# Antibody Fv design against a methylated-DNA methyltransferase

The target was methylated-DNA--[protein]-cysteine S-methyltransferase from Armatimonadota.

Target sequence: MDELWELVKKIPRGRVAAYGALGAALSRPVSGYLVGRMMANCPPDVPWWRVVDRHGKMVVAKRDPVAAETQRRRLENEKTEMADEDTVSPSAFIDPDLL

Starting Fv, numbered sequentially along each chain: VH: QVQLVQSGAEVKKPGSSVKVSCKASGYSISNYLSHWVRQAPGQGLEWIGYIIPVVDYIEYNQKFKDKATITADESTNTAYMELSSLRSEDTAVYYCAREDEYNYYWGQGTLVTVSS VL: DIQMTQSPSTLSASVGDRVTITCSASSSLSYVHWYQQKPGKAPKLLIYTTNKLQSGVPARFSGSGSGTEFTLTISSLQPDDFATYYCHQTVGNRYTFGQGTKVEVK

Backbone model:
Amino acid sequence: MDELWELVKKIPRGRVAAYGALGAALSRPVSGYLVGRMMANCPPDVPWWRVVDRHGKMVVAKRDPVAAETQRRRLENEKTEMADEDTVSPSAFIDPDLL
Amino acid sequence: QVQLVQSGAEVKKPGSSVKVSCKASGYSISNYLSHWVRQAPGQGLEWIGYIIPVVDYIEYNQKFKDKATITADESTNTAYMELSSLRSEDTAVYYCAREDEYNYYWGQGTLVTVSS
Amino acid sequence: DIQMTQSPSTLSASVGDRVTITCSASSSLSYVHWYQQKPGKAPKLLIYTTNKLQSGVPARFSGSGSGTEFTLTISSLQPDDFATYYCHQTVGNRYTFGQGTKVEVK
Repeated sequence: MDELWELVKKIPRGRVAAYGALGAALSRPVSGYLVGRMMANCPPDVPWWRVVDRHGKMVVAKRDPVAAETQRRRLENEKTEMADEDTVSPSAFIDPDLL
Repeated sequence: QVQLVQSGAEVKKPGSSVKVSCKASGYSISNYLSHWVRQAPGQGLEWIGYIIPVVDYIEYNQKFKDKATITADESTNTAYMELSSLRSEDTAVYYCAREDEYNYYWGQGTLVTVSS
Repeated sequence: DIQMTQSPSTLSASVGDRVTITCSASSSLSYVHWYQQKPGKAPKLLIYTTNKLQSGVPARFSGSGSGTEFTLTISSLQPDDFATYYCHQTVGNRYTFGQGTKVEVK
């Protein structure tokens, strides 16, 4: 799990990465679903709010609506480019393999 | 075909331990949650815990954290659960299961009977 | 750990009856799942994420609810529906089943 945390910490402020892209960038590749399950155990110093689905959606809302609202606020505070109120712009995505 | 084959039924005395195996085929256990669930005779389902082998992460139901030890051997594609200090109330069918989003692929179950 | 309590624990019903089973959670949940189990068999998924019907499950099964209260409904009970039903939460890191509701012939 530490490899995932270090990778997420490298996502710059104002940028995001997809669950599936993070999973593929690990030394032992995993699915985006498994990344989502692992993120549920995320340490407090890891910028978990910078992880969204491949469509820019904050899918944590299905598990925790309070966390989804927190995620939206933190992305807005970081001036992350948004396609609409609930969708992160494709322009904000980074490729975790380049981190 | 995804398939989970568990070890055979066990009859144990109180105070002993048992280790149940769950051999997976049709996929690698490395990249999936492998769960353990028990059901005492005439009783409901109780979730015991899961392992994520690729990251060596294990989560337990707090009720079972001092009773059960979940492990996996990626080289044999097999998950294990060991129960310690067995008591008669530990008599149950024990299932392994692979999580597939909101569903499970279940093993056939292993009956563990604890009696003197 | 999130507690899940089903009501009733046992329900006697006849073919054709409308059956409603409830599940109360100790904390607010975004969703629950419903499983059916027959003796000697592994549980079978019926409803996922509160109200979505699993493939191959008859349309007489439905689910609803939010917050701490969720329901499974069988609109017209069939002979194949005499079984035990469980609600199940996977929202937290530690999963929970309800204690089960046995639906038996009246």

Every structure and binding outcome here was predicted from a modelled interface, and none was measured.

## The heavy loops and neighbouring light-chain contacts

The first mutant, heavy S30D, replaced a serine that grazed target R28. The change made predicted binding worse, so the starting design remained the parent. The aspartate formed a salt bridge with R28, but heavy E74 already paired with that arginine, and a second acid may not have repaid the cost of shedding water.

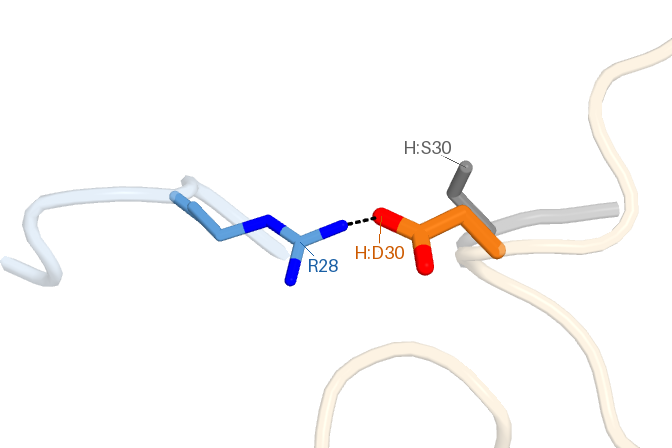
Heavy S30D beside target R28, with the old side chain gray, the new one orange and the target blue. In every panel, a dashed line is a polar contact in that particular model; only those that persist from model to model count as bonds in the text.

Heavy L33G + V55A + E101D + light T90I altered residues touching, respectively, target R37, M1 and M38, Y33, and R63. The set likely made a far looser binder, and no reliable pose emerged. Trimming two hydrophobic side chains may have cost packing, though no change was isolated.

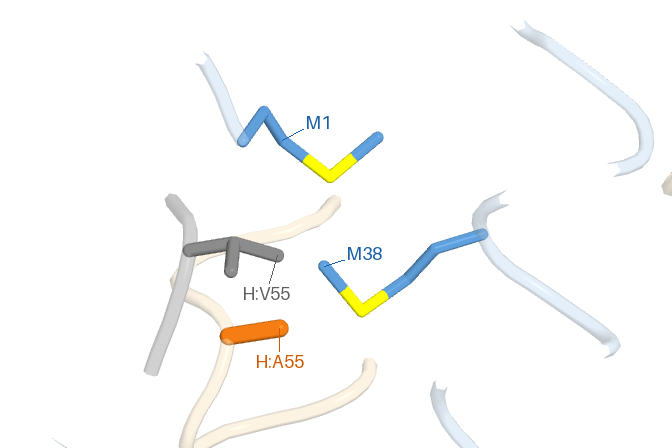
Heavy V55A with target M1 and M38.

Heavy Y57W + light N93E replaced two hydrogen-bond partners of target N41, which also touched target M1 and A40, respectively. Next to the parent, this mutant was predicted to bind about equally well and was not kept. Tryptophan lay against M1 and N41, and glutamate against N41, without the old hydrogen bonds. The larger ring may have offset those losses.

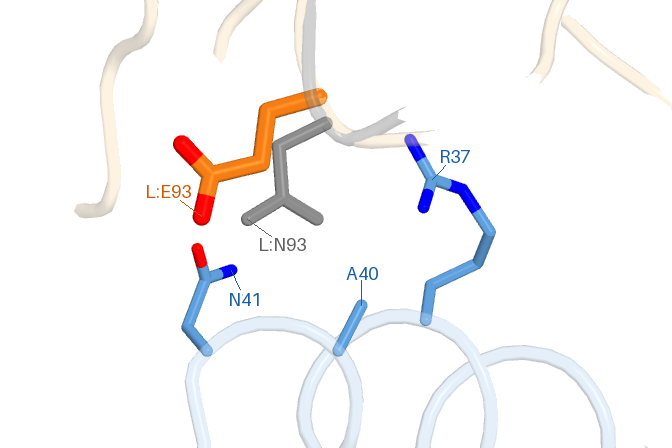
Light N93E with target R37, A40 and N41.

Light L29I altered a CDR-L1 leucine with no lasting target contact. The change seemed to do nothing for predicted binding and was dropped. Isoleucine also stayed off the target, which may explain the tie, although light S30 lost its hydrogen bond to the target K62 backbone.

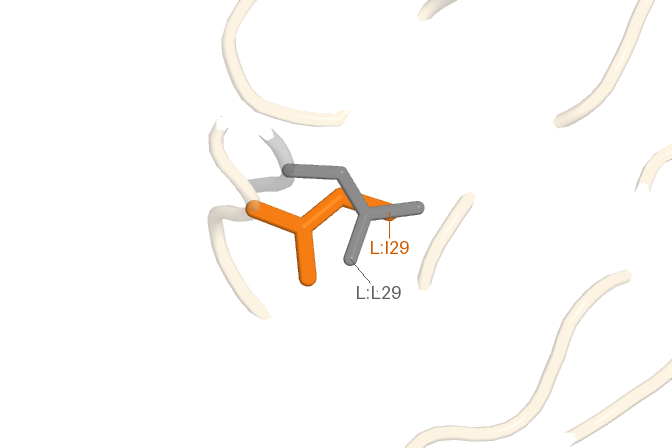
Light L29I, with no target residue near enough to draw.

Heavy L33K + V54I changed the leucine against target R37 and the valine against target R28 and V30. The pair made predicted binding far worse, leaving no dependable pose. Lysine beside arginine could have been repulsive, but the bulkier isoleucine may also have contributed.

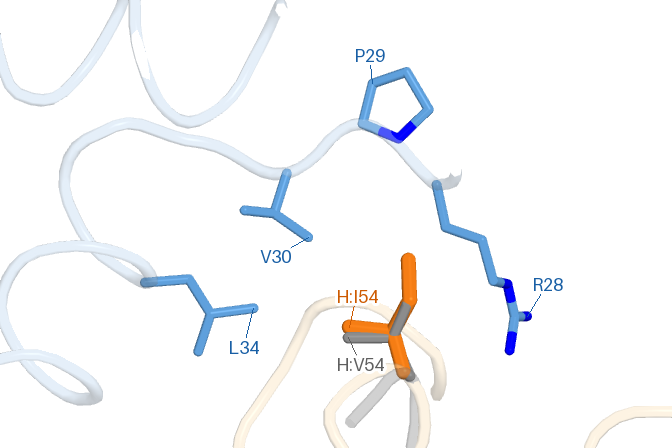
Heavy V54I, laid onto the parent's pose, with target R28, P29, V30 and L34.

Heavy Y50W + E99I replaced a tyrosine skimming target N41 and a glutamate hydrogen-bonded to target Y33. The result was likely a far looser binder, which could not be placed with confidence. Isoleucine's side chain cannot accept a hydrogen bond, and tryptophan may have crowded the site.

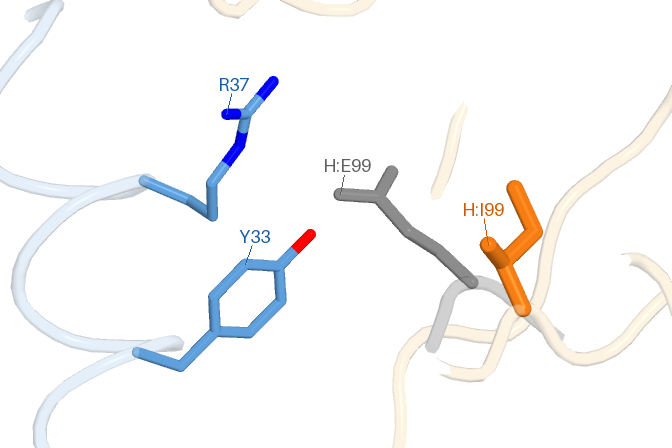
Heavy E99I with target Y33 and R37.

## CDR-H2 and the patch around target M1, M38 and N41

Heavy Y57E removed a ring that rested on target M1 and N41 and hydrogen-bonded to the latter. Compared with the parent, the mutant was predicted to bind worse. Glutamate found no stable contact, and light N93 lost its bond to the target A40 backbone. This partly nonpolar patch apparently suited an aromatic ring better than a charge.

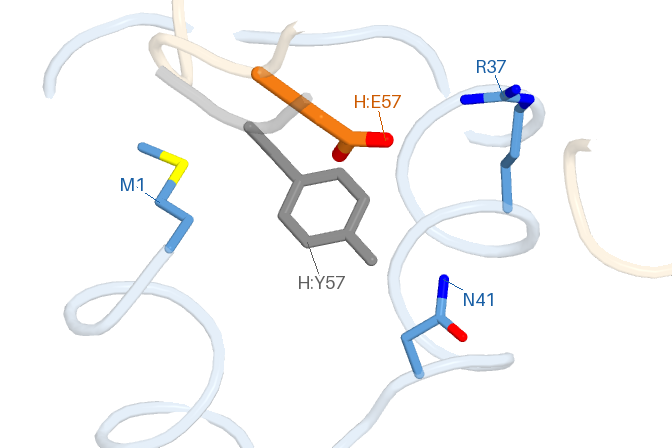
Heavy Y57E with target M1, R37 and N41.

Heavy Y50S shrank the tyrosine that only brushed target N41. The change seemed to help predicted binding, and this mutant became the parent. Serine made no persistent contact, but heavy I52 and Y57 now reached target M38, and heavy V55 formed a backbone-to-backbone hydrogen bond with target M1. Some packing on M1 and N41 disappeared, as did light N93's bond to target A40. Removing bulk probably let the loop settle onto the hydrophobic M38 side chain.

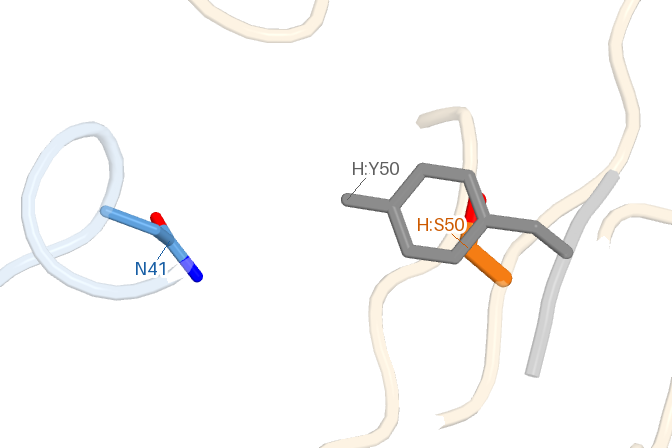
Heavy Y50S with target N41.

Heavy Y57W + light Y31E changed the ring now lying on target M1 and M38 and a tyrosine grazing target K62. The pair improved predicted binding and was carried forward. Tryptophan covered both methionines, while glutamate lightly touched target K62 and R63. Backbone hydrogen bonds appeared from heavy V54, light T90 and light G92 to target R28, R37 and N41, respectively, while light Y95 lost its bond to R37. Either the broader ring or an acid near two basic residues could have supplied the gain.

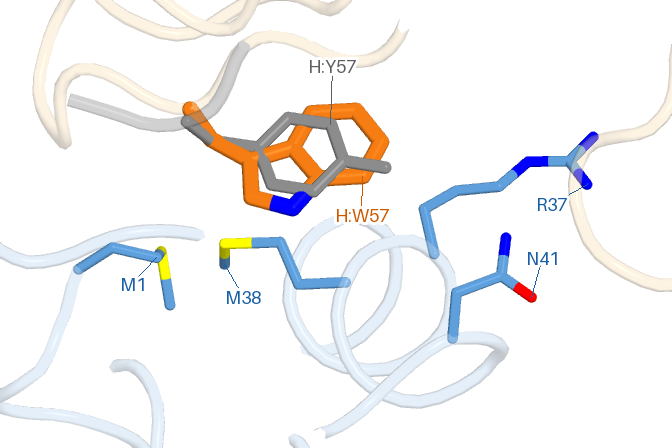
Heavy Y57W with target M1, R37, M38 and N41.

## Around target R28 and R37

Heavy S30D + light Y95L changed a serine now clear of the target and a tyrosine resting on target R37. Together they likely made a looser binder than the parent. Aspartate again paired with target R28, while leucine scarcely reached R37. Losing the ring may have hurt, but heavy S30D had already been unfavorable alone.

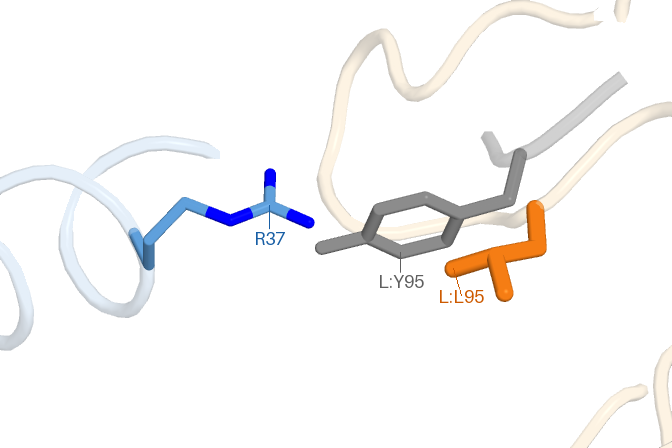
Light Y95L with target R37.

Heavy N31G + V54I + W57Y + light G92S altered, in order, a faint contact with target P29 and L34, a contact with R28, the methionine packing and a backbone bond to N41. Beside the parent, the mutant was expected to bind far worse. Isoleucine and tyrosine still packed, and light Y95 regained its bond to target R37, but the backbone bonds to R28 and N41 vanished and heavy I52 left target M38. Adding one glycine and removing another may have reshaped the loops.

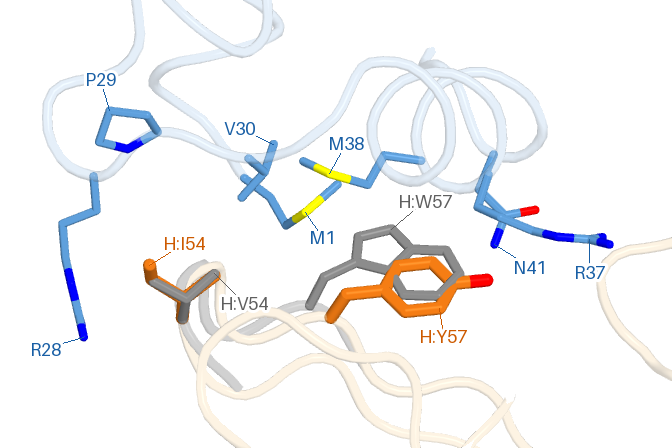
Heavy W57Y + V54I with target residues including M1, R28 and M38.

Heavy L33M + V54T + V55I + light Y95R changed the leucine and tyrosine against target R37 and the valines against target R28, M1 and M38. The combination seemed to hurt predicted binding greatly and gave no trustworthy pose. An arginine facing R37 was one plausible cause among several.

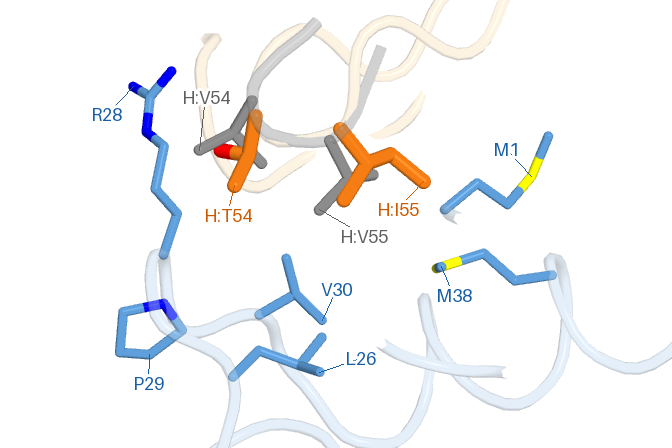
Heavy V55I + V54T with target residues including M1, R28, V30 and M38.

## CDR-H3 and target Y33

Heavy S28T + W57Y + E99G + light V91L changed a noncontacting serine, the ring on the target methionines, the acid engaging target Y33 and R37, and a valine on target R63. These made predicted binding far worse. Threonine and glycine made no stable contact, and heavy L33, I52 and E59 lost contacts with target R37, M38 and N41, respectively. Tyrosine and the light chain gained hydrogen bonds, but losing the acid may have outweighed them.

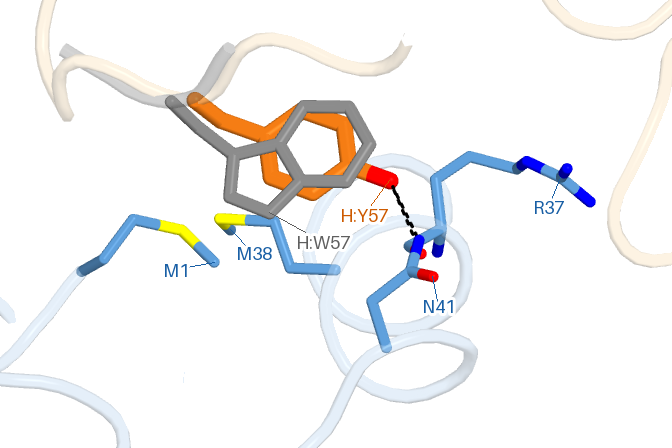
Heavy W57Y with target M1, R37, M38 and N41.

Heavy E99D + Y102H + N103D + light V91L shortened that same acid, changed two CDR-H3 residues lying off the target, and enlarged the valine on target R63. The set likely made a tighter binder and became the parent. Aspartate held target Y33 without the R37 salt bridge, and leucine lay against R63. Heavy E101 and light G92 lost backbone bonds to the target, so the contacts did not explain the gain.

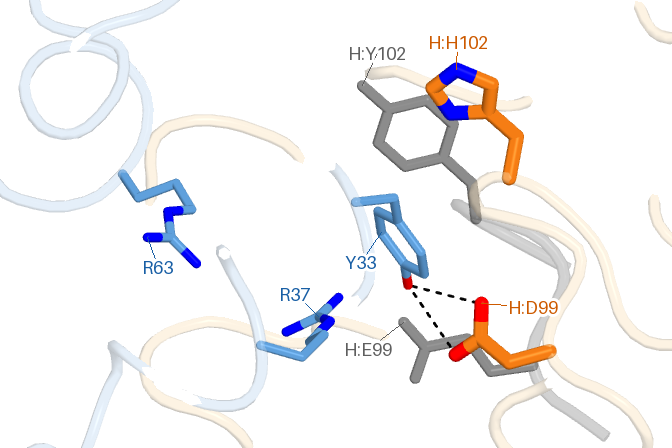
Heavy E99D + Y102H with target Y33, R37 and R63.

Heavy V54N + D99A + E101D + light S30N altered the valine on target R28, both acids on target Y33, and a serine bonded to the target K62 and R63 backbone. Against the parent, this mutant was predicted to bind far worse, and its pose was uncertain. Alanine could not have kept the side-chain bond to Y33, though the other changes may have shared the blame.

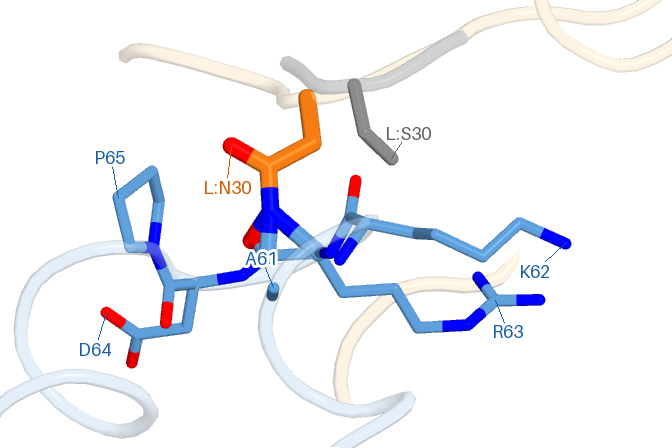
Light S30N with target residues including K62, R63 and D64.

Heavy Y32T + I52A + D99E + light T90H changed residues that respectively grazed target L34, covered L34 and M38, bonded to Y33 and bonded to R37. The changes seemed to hurt predicted binding severely. Threonine lost contact, alanine kept only L34, and histidine met R37 without hydrogen bonds. Glutamate restored the R37 salt bridge and heavy W57 gained packing, but heavy L33 and light Y95 no longer packed against R37. Disrupted packing around that arginine and M38 probably mattered more than the charge pair.

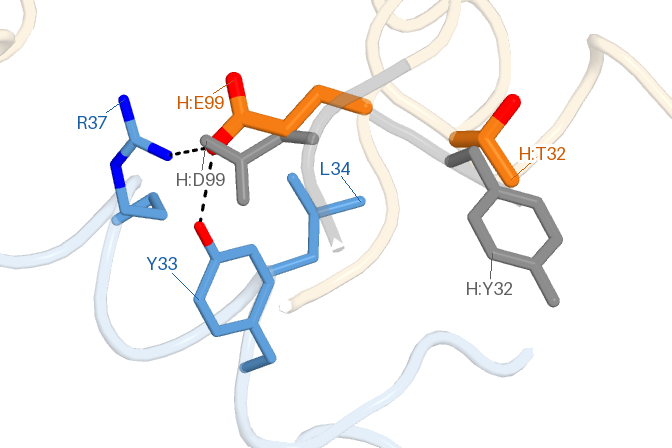
Heavy D99E + Y32T with target Y33, L34 and R37.

## Between target R37 and N41

Light N93Y replaced an asparagine hydrogen-bonded to target R37, including its backbone. This single change made predicted binding far worse. Tyrosine had a backbone bond to R37 and leaned on target A40, while heavy E59 gained a salt bridge to R37 and light T90 lost its bonds there. The bulky ring probably rearranged the polar network around the arginine.

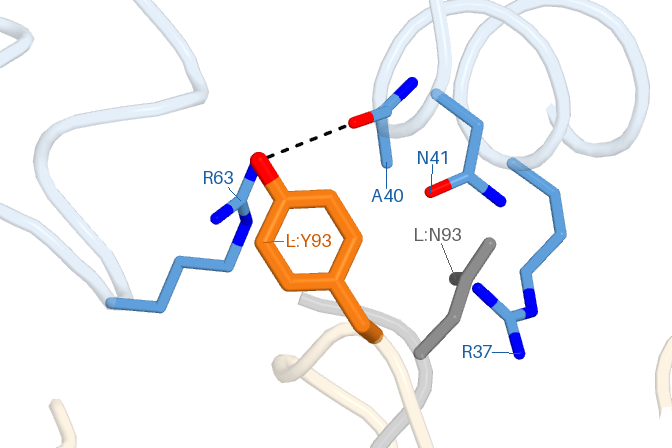
Light N93Y with target R37, A40, N41 and R63.

Heavy E59D shortened an acid hydrogen-bonded to target N41. It likely left the binder neither tighter nor looser, and the parent was retained. Aspartate kept the bond, and light N93 added contacts with target R37 and N41, suggesting that either acid could reach.

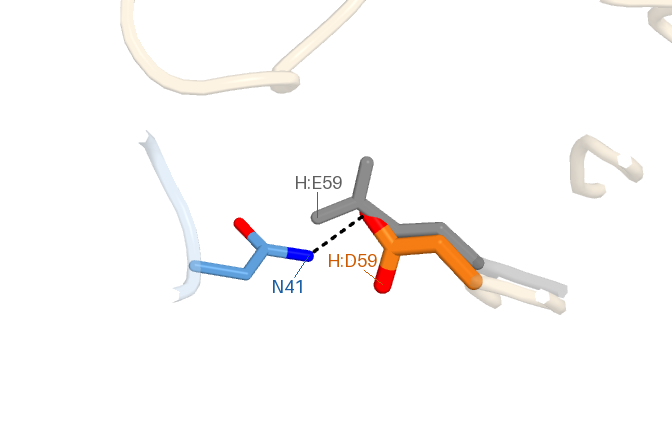
Heavy E59D with target N41.

## The whole interface

The best design carried heavy Y50S + W57 in place of Y57, heavy E99D + Y102H + N103D, and light Y31E + V91L. It was predicted to bind far better than the start, with a confidently modelled interface.

Final Fv: VH: QVQLVQSGAEVKKPGSSVKVSCKASGYSISNYLSHWVRQAPGQGLEWIGSIIPVVDWIEYNQKFKDKATITADESTNTAYMELSSLRSEDTAVYYCARDDEHDYYWGQGTLVTVSS VL: DIQMTQSPSTLSASVGDRVTITCSASSSLSEVHWYQQKPGKAPKLLIYTTNKLQSGVPARFSGSGSGTEFTLTISSLQPDDFATYYCHQTLGNRYTFGQGTKVEVK

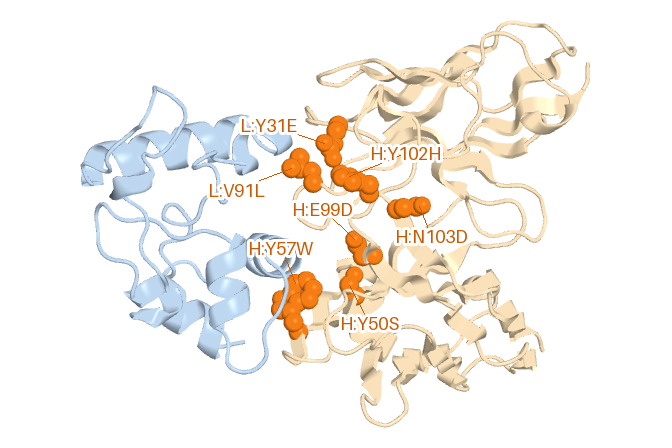
The final complex, with the target pale blue, the binder pale orange and side chains differing from the start as orange spheres.

The predictions favored hydrophobic cover for target M1, L34 and M38, supplied by heavy I52, V55 and an aromatic at heavy 57, with a small residue at heavy 50. Around target R37 they favored heavy L33 and light Y95 for packing, and compact, polar light T90 and N93 for hydrogen bonds. Acids at heavy 99 and 59 served target Y33 and N41. Heavy V54 and E74 held target R28, while light S30 and L91 met the K62–R63 stretch.

The clearest things to avoid were an acid at heavy 30 or 57 and tyrosine at light 93. Positive charges beside target R37, loss of the heavy 99 acid, trimmed hydrophobic contacts and replacements of heavy V54 were also disfavored, though only in combinations. A new salt bridge was no guarantee of better predicted binding.